# A ranked series of nanobody mutants against an NfeD-like domain

Target, an NfeD-like C-terminal domain-containing protein from Actinomycetes: MARDASAVGRVGELVHPTRGADGPGEVKVRIRGASEIYLAWSEEPLPAGTAVLVVESRGARTVDVVPWSSPLPD

Starting binder, a 118-residue nanobody: QWQLVESGGGLVQAGGSLRLSCTASGFSISGYVMGWYRQTAGNEREWVAFINRNGTPTYADSVKGRFTISRDNAKNTVYLQMNSLKPEDTAVYYCAAFDLTVSGGNHWGQGTPVTVSS

The predicted pose of the binder on its target:
Amino acid sequence: MARDASAVGRVGELVHPTRGADGPGEVKVRIRGASEIYLAWSEEPLPAGTAVLVVESRGARTVDVVPWSSPLPD
Amino acid sequence: QWQLVESGGGLVQAGGSLRLSCTASGFSISGYVMGWYRQTAGNEREWVAFINRNGTPTYADSVKGRFTISRDNAKNTVYLQMNSLKPEDTAVYYCAAFDLTVSGGNHWGQGTPVTVSS
């Protein structure tokens, strides 16, 4: 069963900031041509507008994210 | 200066196994979420697996049950054990490190090719 695992591995953009351990933000991720919104936790606070990579799903449309920068090539 | 170097790729028959390694230099992987991606010609990179700092792995559905990611922070190395390989697994495999702050960057290796013949 999917635990919002469809978002794992995808890049999204924060539409609400994260507050580290103090609270989640919200990330918008494009999945199969549609935008989906997840609650997003990160270790450090990240402002809205930050590009982020979804690295894990907690279920219940809640994910863990890390900052994302351009991936290719150096 | 930092670097990620993948190794262990090659040619293997369907049903076979390979173990990929990715060794970091110039930084410690202990602070990073580590991952593997793969790419075929003409396509975007496809996510394969992540492993977080505490060792919890996550897998793409296409490899779940066949691939295992692991990390050895003392050796500064991440592994991808690939079992029950299929021709569809043929790709260049890339190791990646993802920092936990906006000031860092993602680190990518140069890739190691894997070919699975039928």

The site comprised a largely hydrophobic target surface (V8, G9, L53, V55, V66, W68), the acidic E43, E44 and E56, and the loop around S69. Residues are numbered sequentially along each chain, without an antibody scheme.

All structures and effects on binding were computed, and none was measured. Each mutant was made from and compared with the parent, the best design up to that point.

## 1. G105L

Binder G105, in CDR3, only grazed target S69. The prediction for G105L was essentially flat binding, and the edit was not kept. Leucine also just brushed S69, so the added side chain apparently found little to pack against.

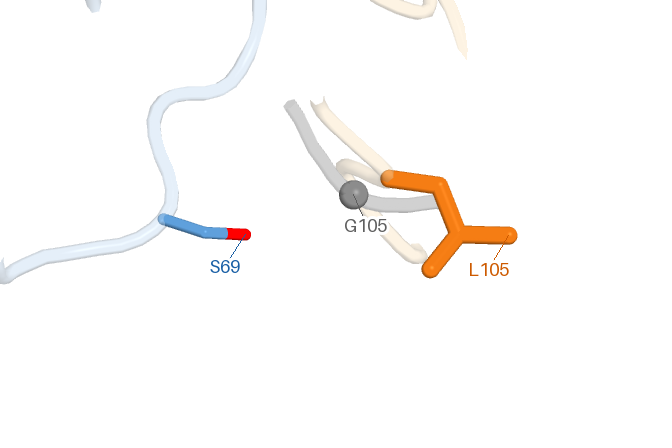
G105L beside target S69, with the old residue gray, the new one orange and the target blue. The close-ups each come from a single predicted structure, whose polar contacts are dashed; the text goes by what most predictions agree on, which may be fewer bonds.

## 2. F98L

Binder F98, in CDR3, rested on target L53, V66 and W68. Scoring placed F98L below the parent in predicted binding. The mutant could not be positioned reliably on the target. Leucine may have been too small to replace the ring across this hydrophobic patch.

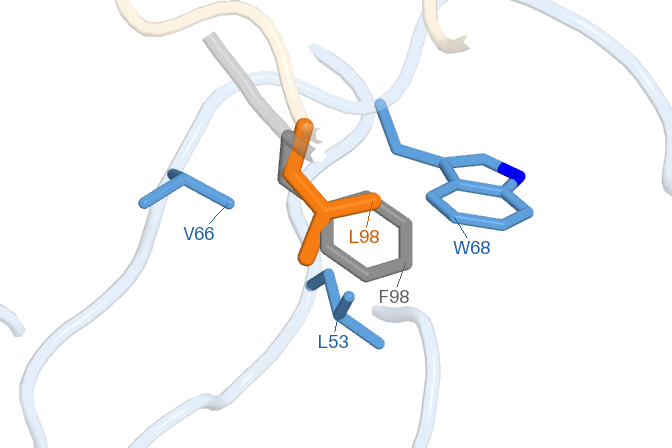
F98L with target L53, V66 and W68.

## 3. F50L

Binder F50, in CDR2, covered target V8, G9, L53 and V55. In the model, F50L seemed to bind less strongly than the parent. No dependable pose emerged, but a flat ring plausibly suited the surface at G9, where glycine leaves the backbone exposed.

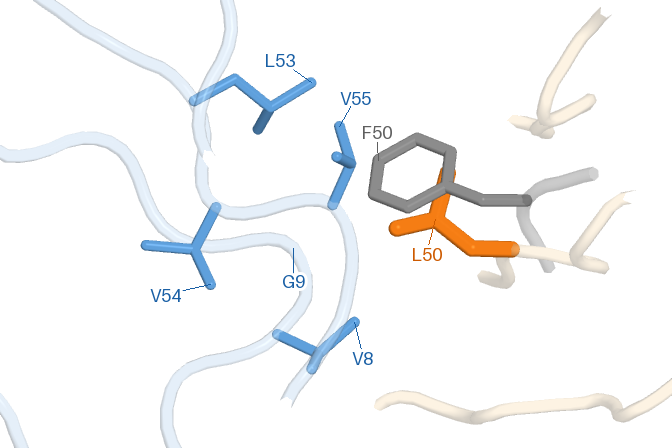
F50L with target V8, G9, L53 and V55.

## 4. V33A/R53K

Binder V33, in CDR1, touched target V55, while R53, in CDR2, formed a salt bridge with target E43. With V33A/R53K on the binder, predicted binding fell far below the parent's. The binding mode was uncertain. Alanine removes hydrophobic bulk and lysine changes the reach of the charge, so either edit could have been responsible.

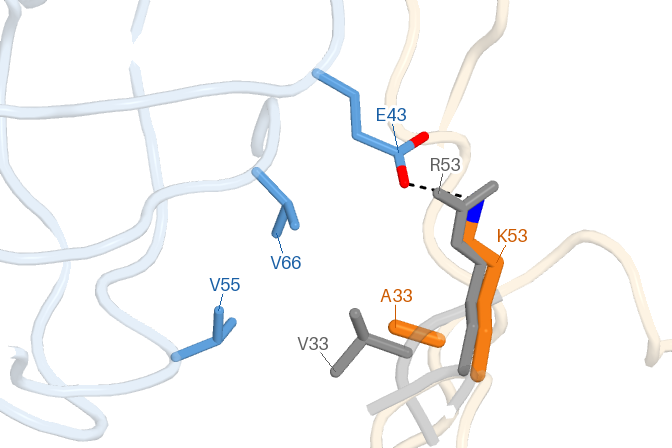
V33A/R53K with target E43, V55 and V66.

## 5. L100V

Binder L100, in CDR3, lay against target E43 and V66. L100V produced much tighter predicted binding, and this mutant became the parent. Valine kept both partners. Elsewhere, binder T58 gained packing against target E56, and binder W108 lost its contact with target W68. The shorter, β-branched side chain may have seated the loop better, although the contacts alone did not explain so large a gain.

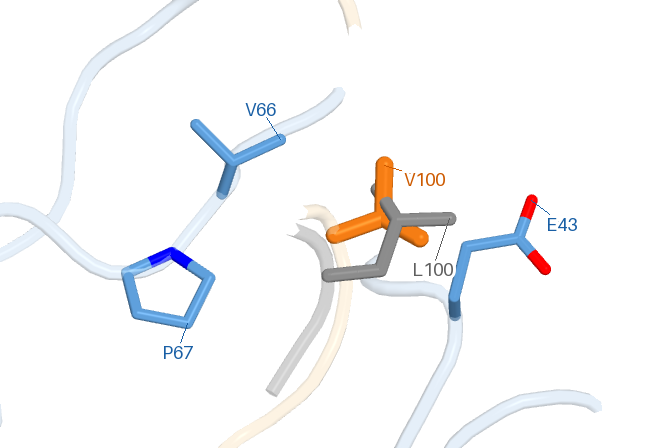
L100V with target E43, V66 and P67.

## 6. N52S/T58R

In binder CDR2, N52 hydrogen-bonded to target E56, and T58 packed against the same glutamate. Predicted affinity after N52S/T58R was greatly reduced. S52 made no stable contact, whereas R58 kept the packing and added a salt bridge to E56. Binder V102 and W108 also gained contacts with target E44 and W68, respectively. Serine was probably too short to preserve a useful hydrogen bond, but a penalty from arginine could not be excluded.

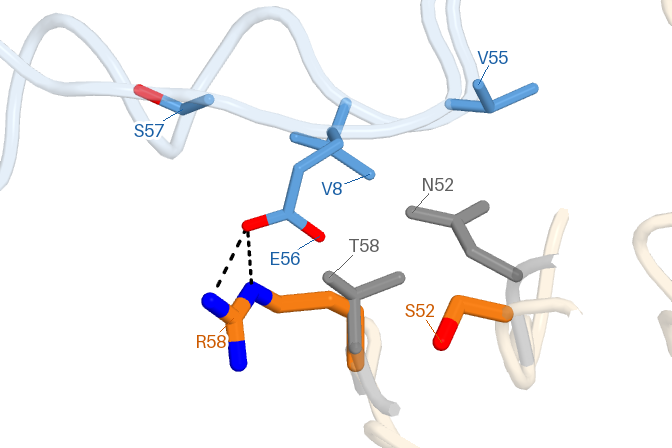
N52S/T58R with target V8, V55, E56 and S57.

## 7. N106L

Binder N106, in CDR3, hydrogen-bonded to the backbone of target S69. The computed call for N106L was a steep drop in binding. No reliable complex was obtained. Leucine is similar in size to asparagine but has no polar group, which pointed to the lost hydrogen bond as the likely cause.

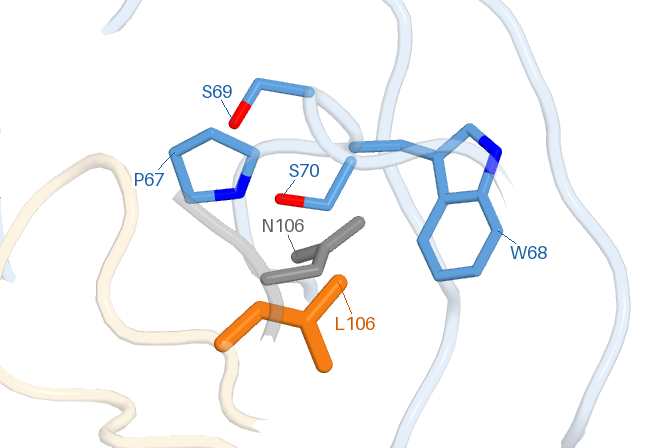
N106L with target P67, W68, S69 and S70.

## 8. T56H/V100L

Binder T56, in CDR2, leaned on target E56, and binder V100 on target E43 and V66. Scoring put T56H/V100L about level with the parent in predicted binding, and neither edit was kept. H56 hydrogen-bonded to E56, and L100 retained valine's partners. Because V100L reversed a large gain, the histidine may have compensated, though it was not tested alone.

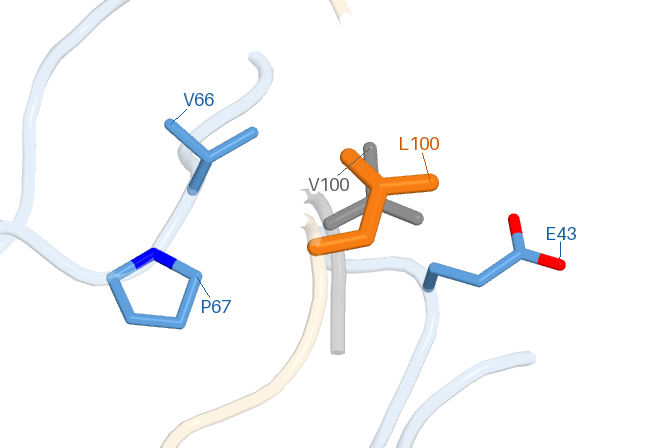
V100L with target E43, V66 and P67.

## 9. R53N/V102L

Binder R53 packed and paired its charge with target E43. V102, in CDR3, touched target L46 and made a backbone hydrogen bond to target E44. As modelled, R53N/V102L seemed to bind about as strongly as the parent, which was retained.

N53 had no lasting contact, and L102 lay against target L46 and P67 without the hydrogen bond. Either the salt bridge was dispensable or new packing, including binder W108 on target P71, offset its loss.

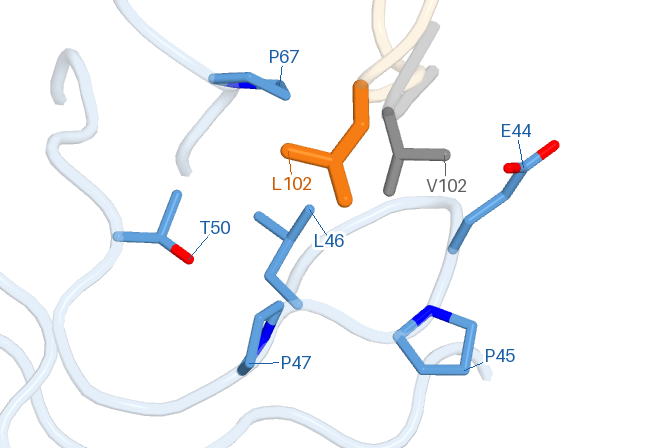
V102L with target residues including E44, L46 and P67.

## 10. D99G/N106D

In binder CDR3, D99 lightly touched target V66 and P67, and N106 bonded to the backbone of target S69. With D99G/N106D on the binder, predicted binding rose, and both edits were carried forward.

G99 remained marginal to the interface. D106 packed against S69 and hydrogen-bonded to its side chain and to the backbone of both S69 and S70, while binder V102 moved from target L46 to P67. The richer network may have helped, as may removing a side chain and its charge at position 99.

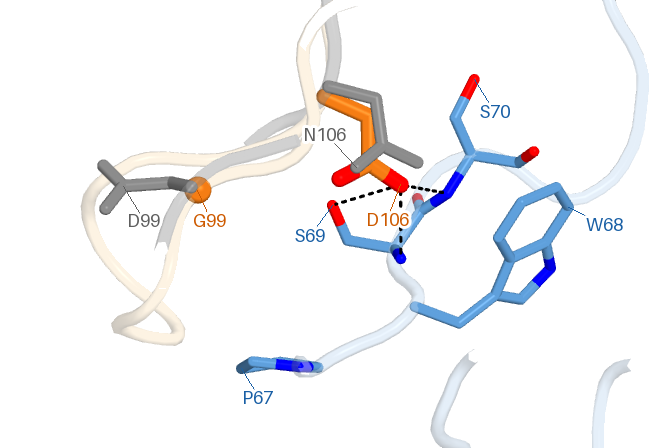
D99G/N106D with target P67, W68, S69 and S70.

## 11. F98M/V102L

In this parent, binder F98 contacted target L53 and W68, and binder V102 contacted target P67. F98M/V102L produced much weaker predicted binding. M98 only skimmed target L53 and V66, L102 scarcely reached target T50 and P67, and binder D106 lost its own backbone's hydrogen bond to target S69. Looser packing along CDR3 was the likely cause, and both edits may have contributed.

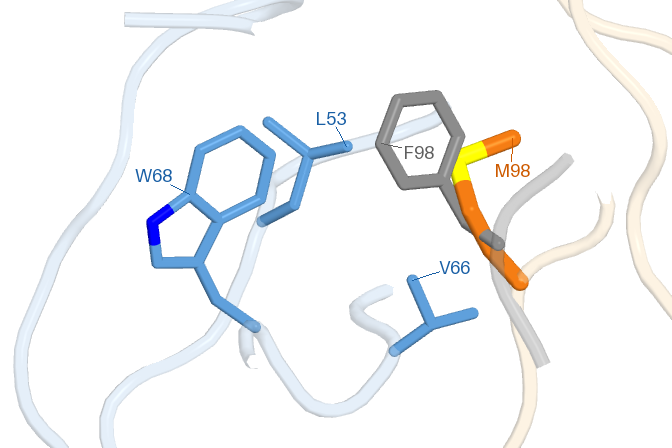
F98M with target L53, V66 and W68.

## 12. F50R/F98Y

Binder F50 sat on target V8, G9, L53 and V55, and binder F98 on target L53 and W68. Computed affinity after F50R/F98Y was sharply reduced. The mutant's placement was unresolved. Both edits brought polar groups to a hydrophobic surface, and burying the arginine charge was plausibly the greater cost, though the pair could not show this.

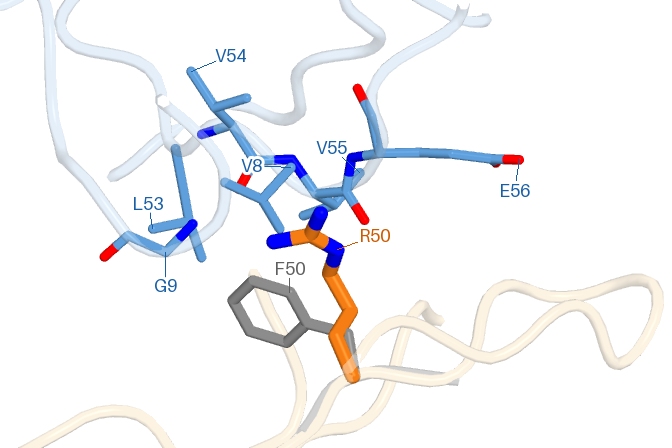
F50R laid onto the parent's pose, with target residues including V8, G9, L53 and V55.

## 13. V33M/V100G

Binder V33 met target V55, and binder V100 met target E43 and V66. The prediction for V33M/V100G was a large fall in binding. New contacts could not be assigned with confidence. Methionine may have crowded V55, while glycine may have cost packing and made CDR3 too flexible next to binder G99.

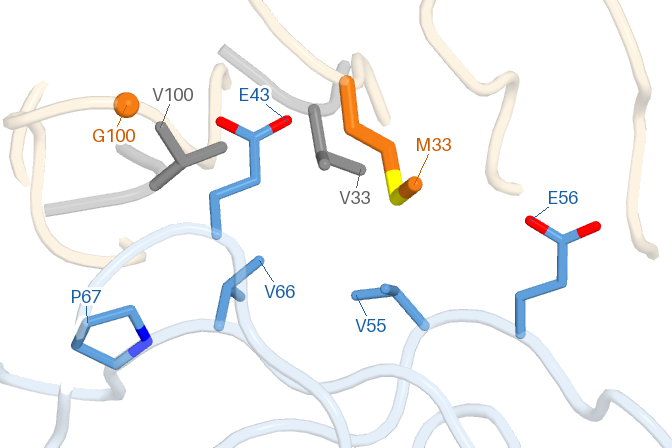
V33M/V100G with target residues including E43, V55 and V66.

## 14. F50L/F98M

Binder F50 and F98 shared target L53, with the former also covering target V8, G9 and V55 and the latter target W68. Scoring ranked F50L/F98M below the parent in predicted binding.

L50 kept only V55, whereas M98 held L53 and W68. Binder Y37 and W108 gained contacts with target W68 and P71, respectively, and the backbone of binder D106 lost its bond to target S69. Reduced coverage at position 50 was a plausible cause, consistent with F50L alone.

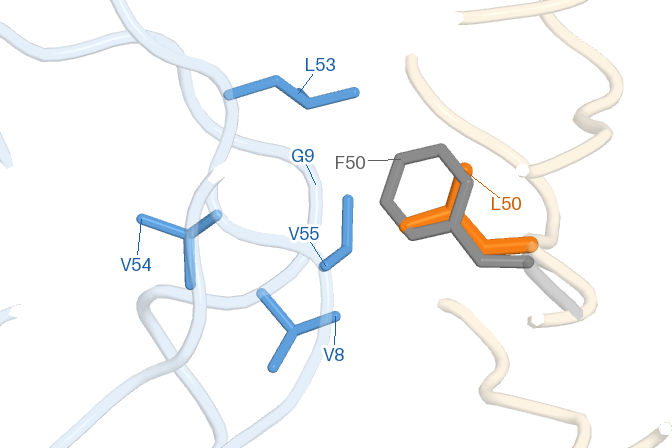
F50L against target V8, G9, L53, V54 and V55.

## 15. F98V/T101I

In binder CDR3, F98 packed against target L53 and W68, and T101 against target E44. F98V/T101I appeared in the model to bind far less strongly than the parent. It gave no trustworthy pose. Valine probably could not span the ring's patch, and isoleucine may have been a poor neighbour for the glutamate.

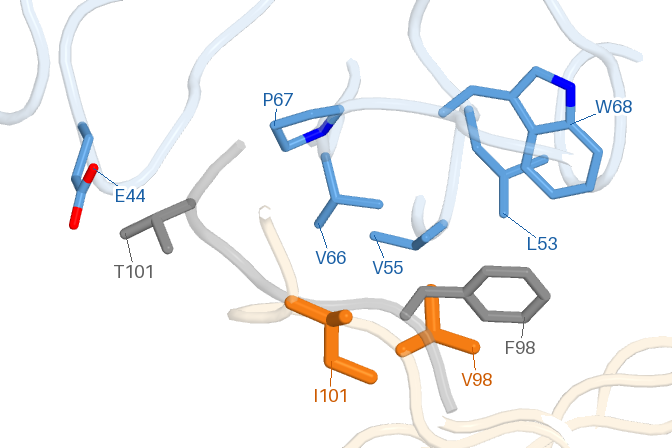
F98V/T101I with target residues including E44, L53 and W68.

## 16. N54R/D106N

Binder N54, in CDR2, had no consistent target contact, while binder D106 hydrogen-bonded to target S69 and S70. Predicted affinity after N54R/D106N was improved, and both edits were kept.

R54 likewise made no stable contact. N106 maintained the interactions with S69 and bonded to the backbone of target P67 in place of S70. Both edits made the binder more positive, which may have suited the acidic site, but their contributions were not separated.

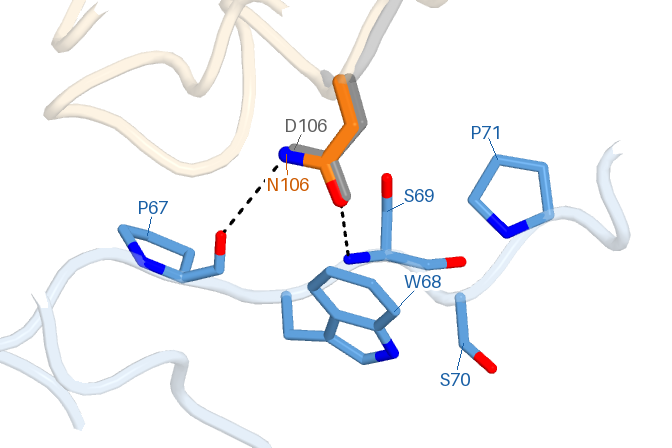
D106N with target residues including P67, S69 and S70.

## Final design and the target's preferences

Mutant 16 was the best design overall: QWQLVESGGGLVQAGGSLRLSCTASGFSISGYVMGWYRQTAGNEREWVAFINRRGTPTYADSVKGRFTISRDNAKNTVYLQMNSLKPEDTAVYYCAAFGVTVSGGNHWGQGTPVTVSS

It differed from the start by N54R/D99G/L100V, position 106 having returned to asparagine. It ranked far above the start, with a confidently predicted interface. Of these edits, only L100V was assessed alone.

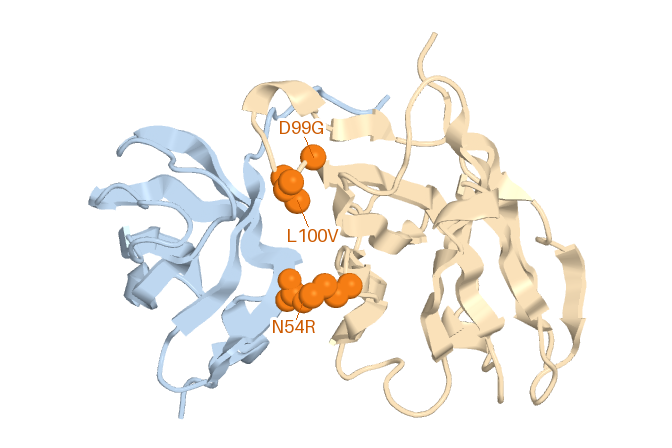
The final complex, with the target pale blue, the binder pale orange and side chains that differ from the start as orange spheres.

The predictions favored phenylalanine at binder positions 50 and 98, covering the target's hydrophobic surface from V8 and G9 across L53 to W68, supported by framework W47 and W108. They also favored compact valines at binder positions 33 and 100. Among polar contacts, they favored binder N52 against target E56, and asparagine or aspartate at binder position 106 to hydrogen-bond with the target's S69 loop. The evidence for positions 33 and 52 came only from paired edits.

The predictions argued against leucine at position 106 and against replacing either phenylalanine, since every mutant that did so ranked lower. Salt bridges were a poor guide: one mutant gained one and fell sharply, while another lost one and held level. Close hydrophobic fit and hydrogen bonds to the target backbone were the more consistent features of the preferred designs.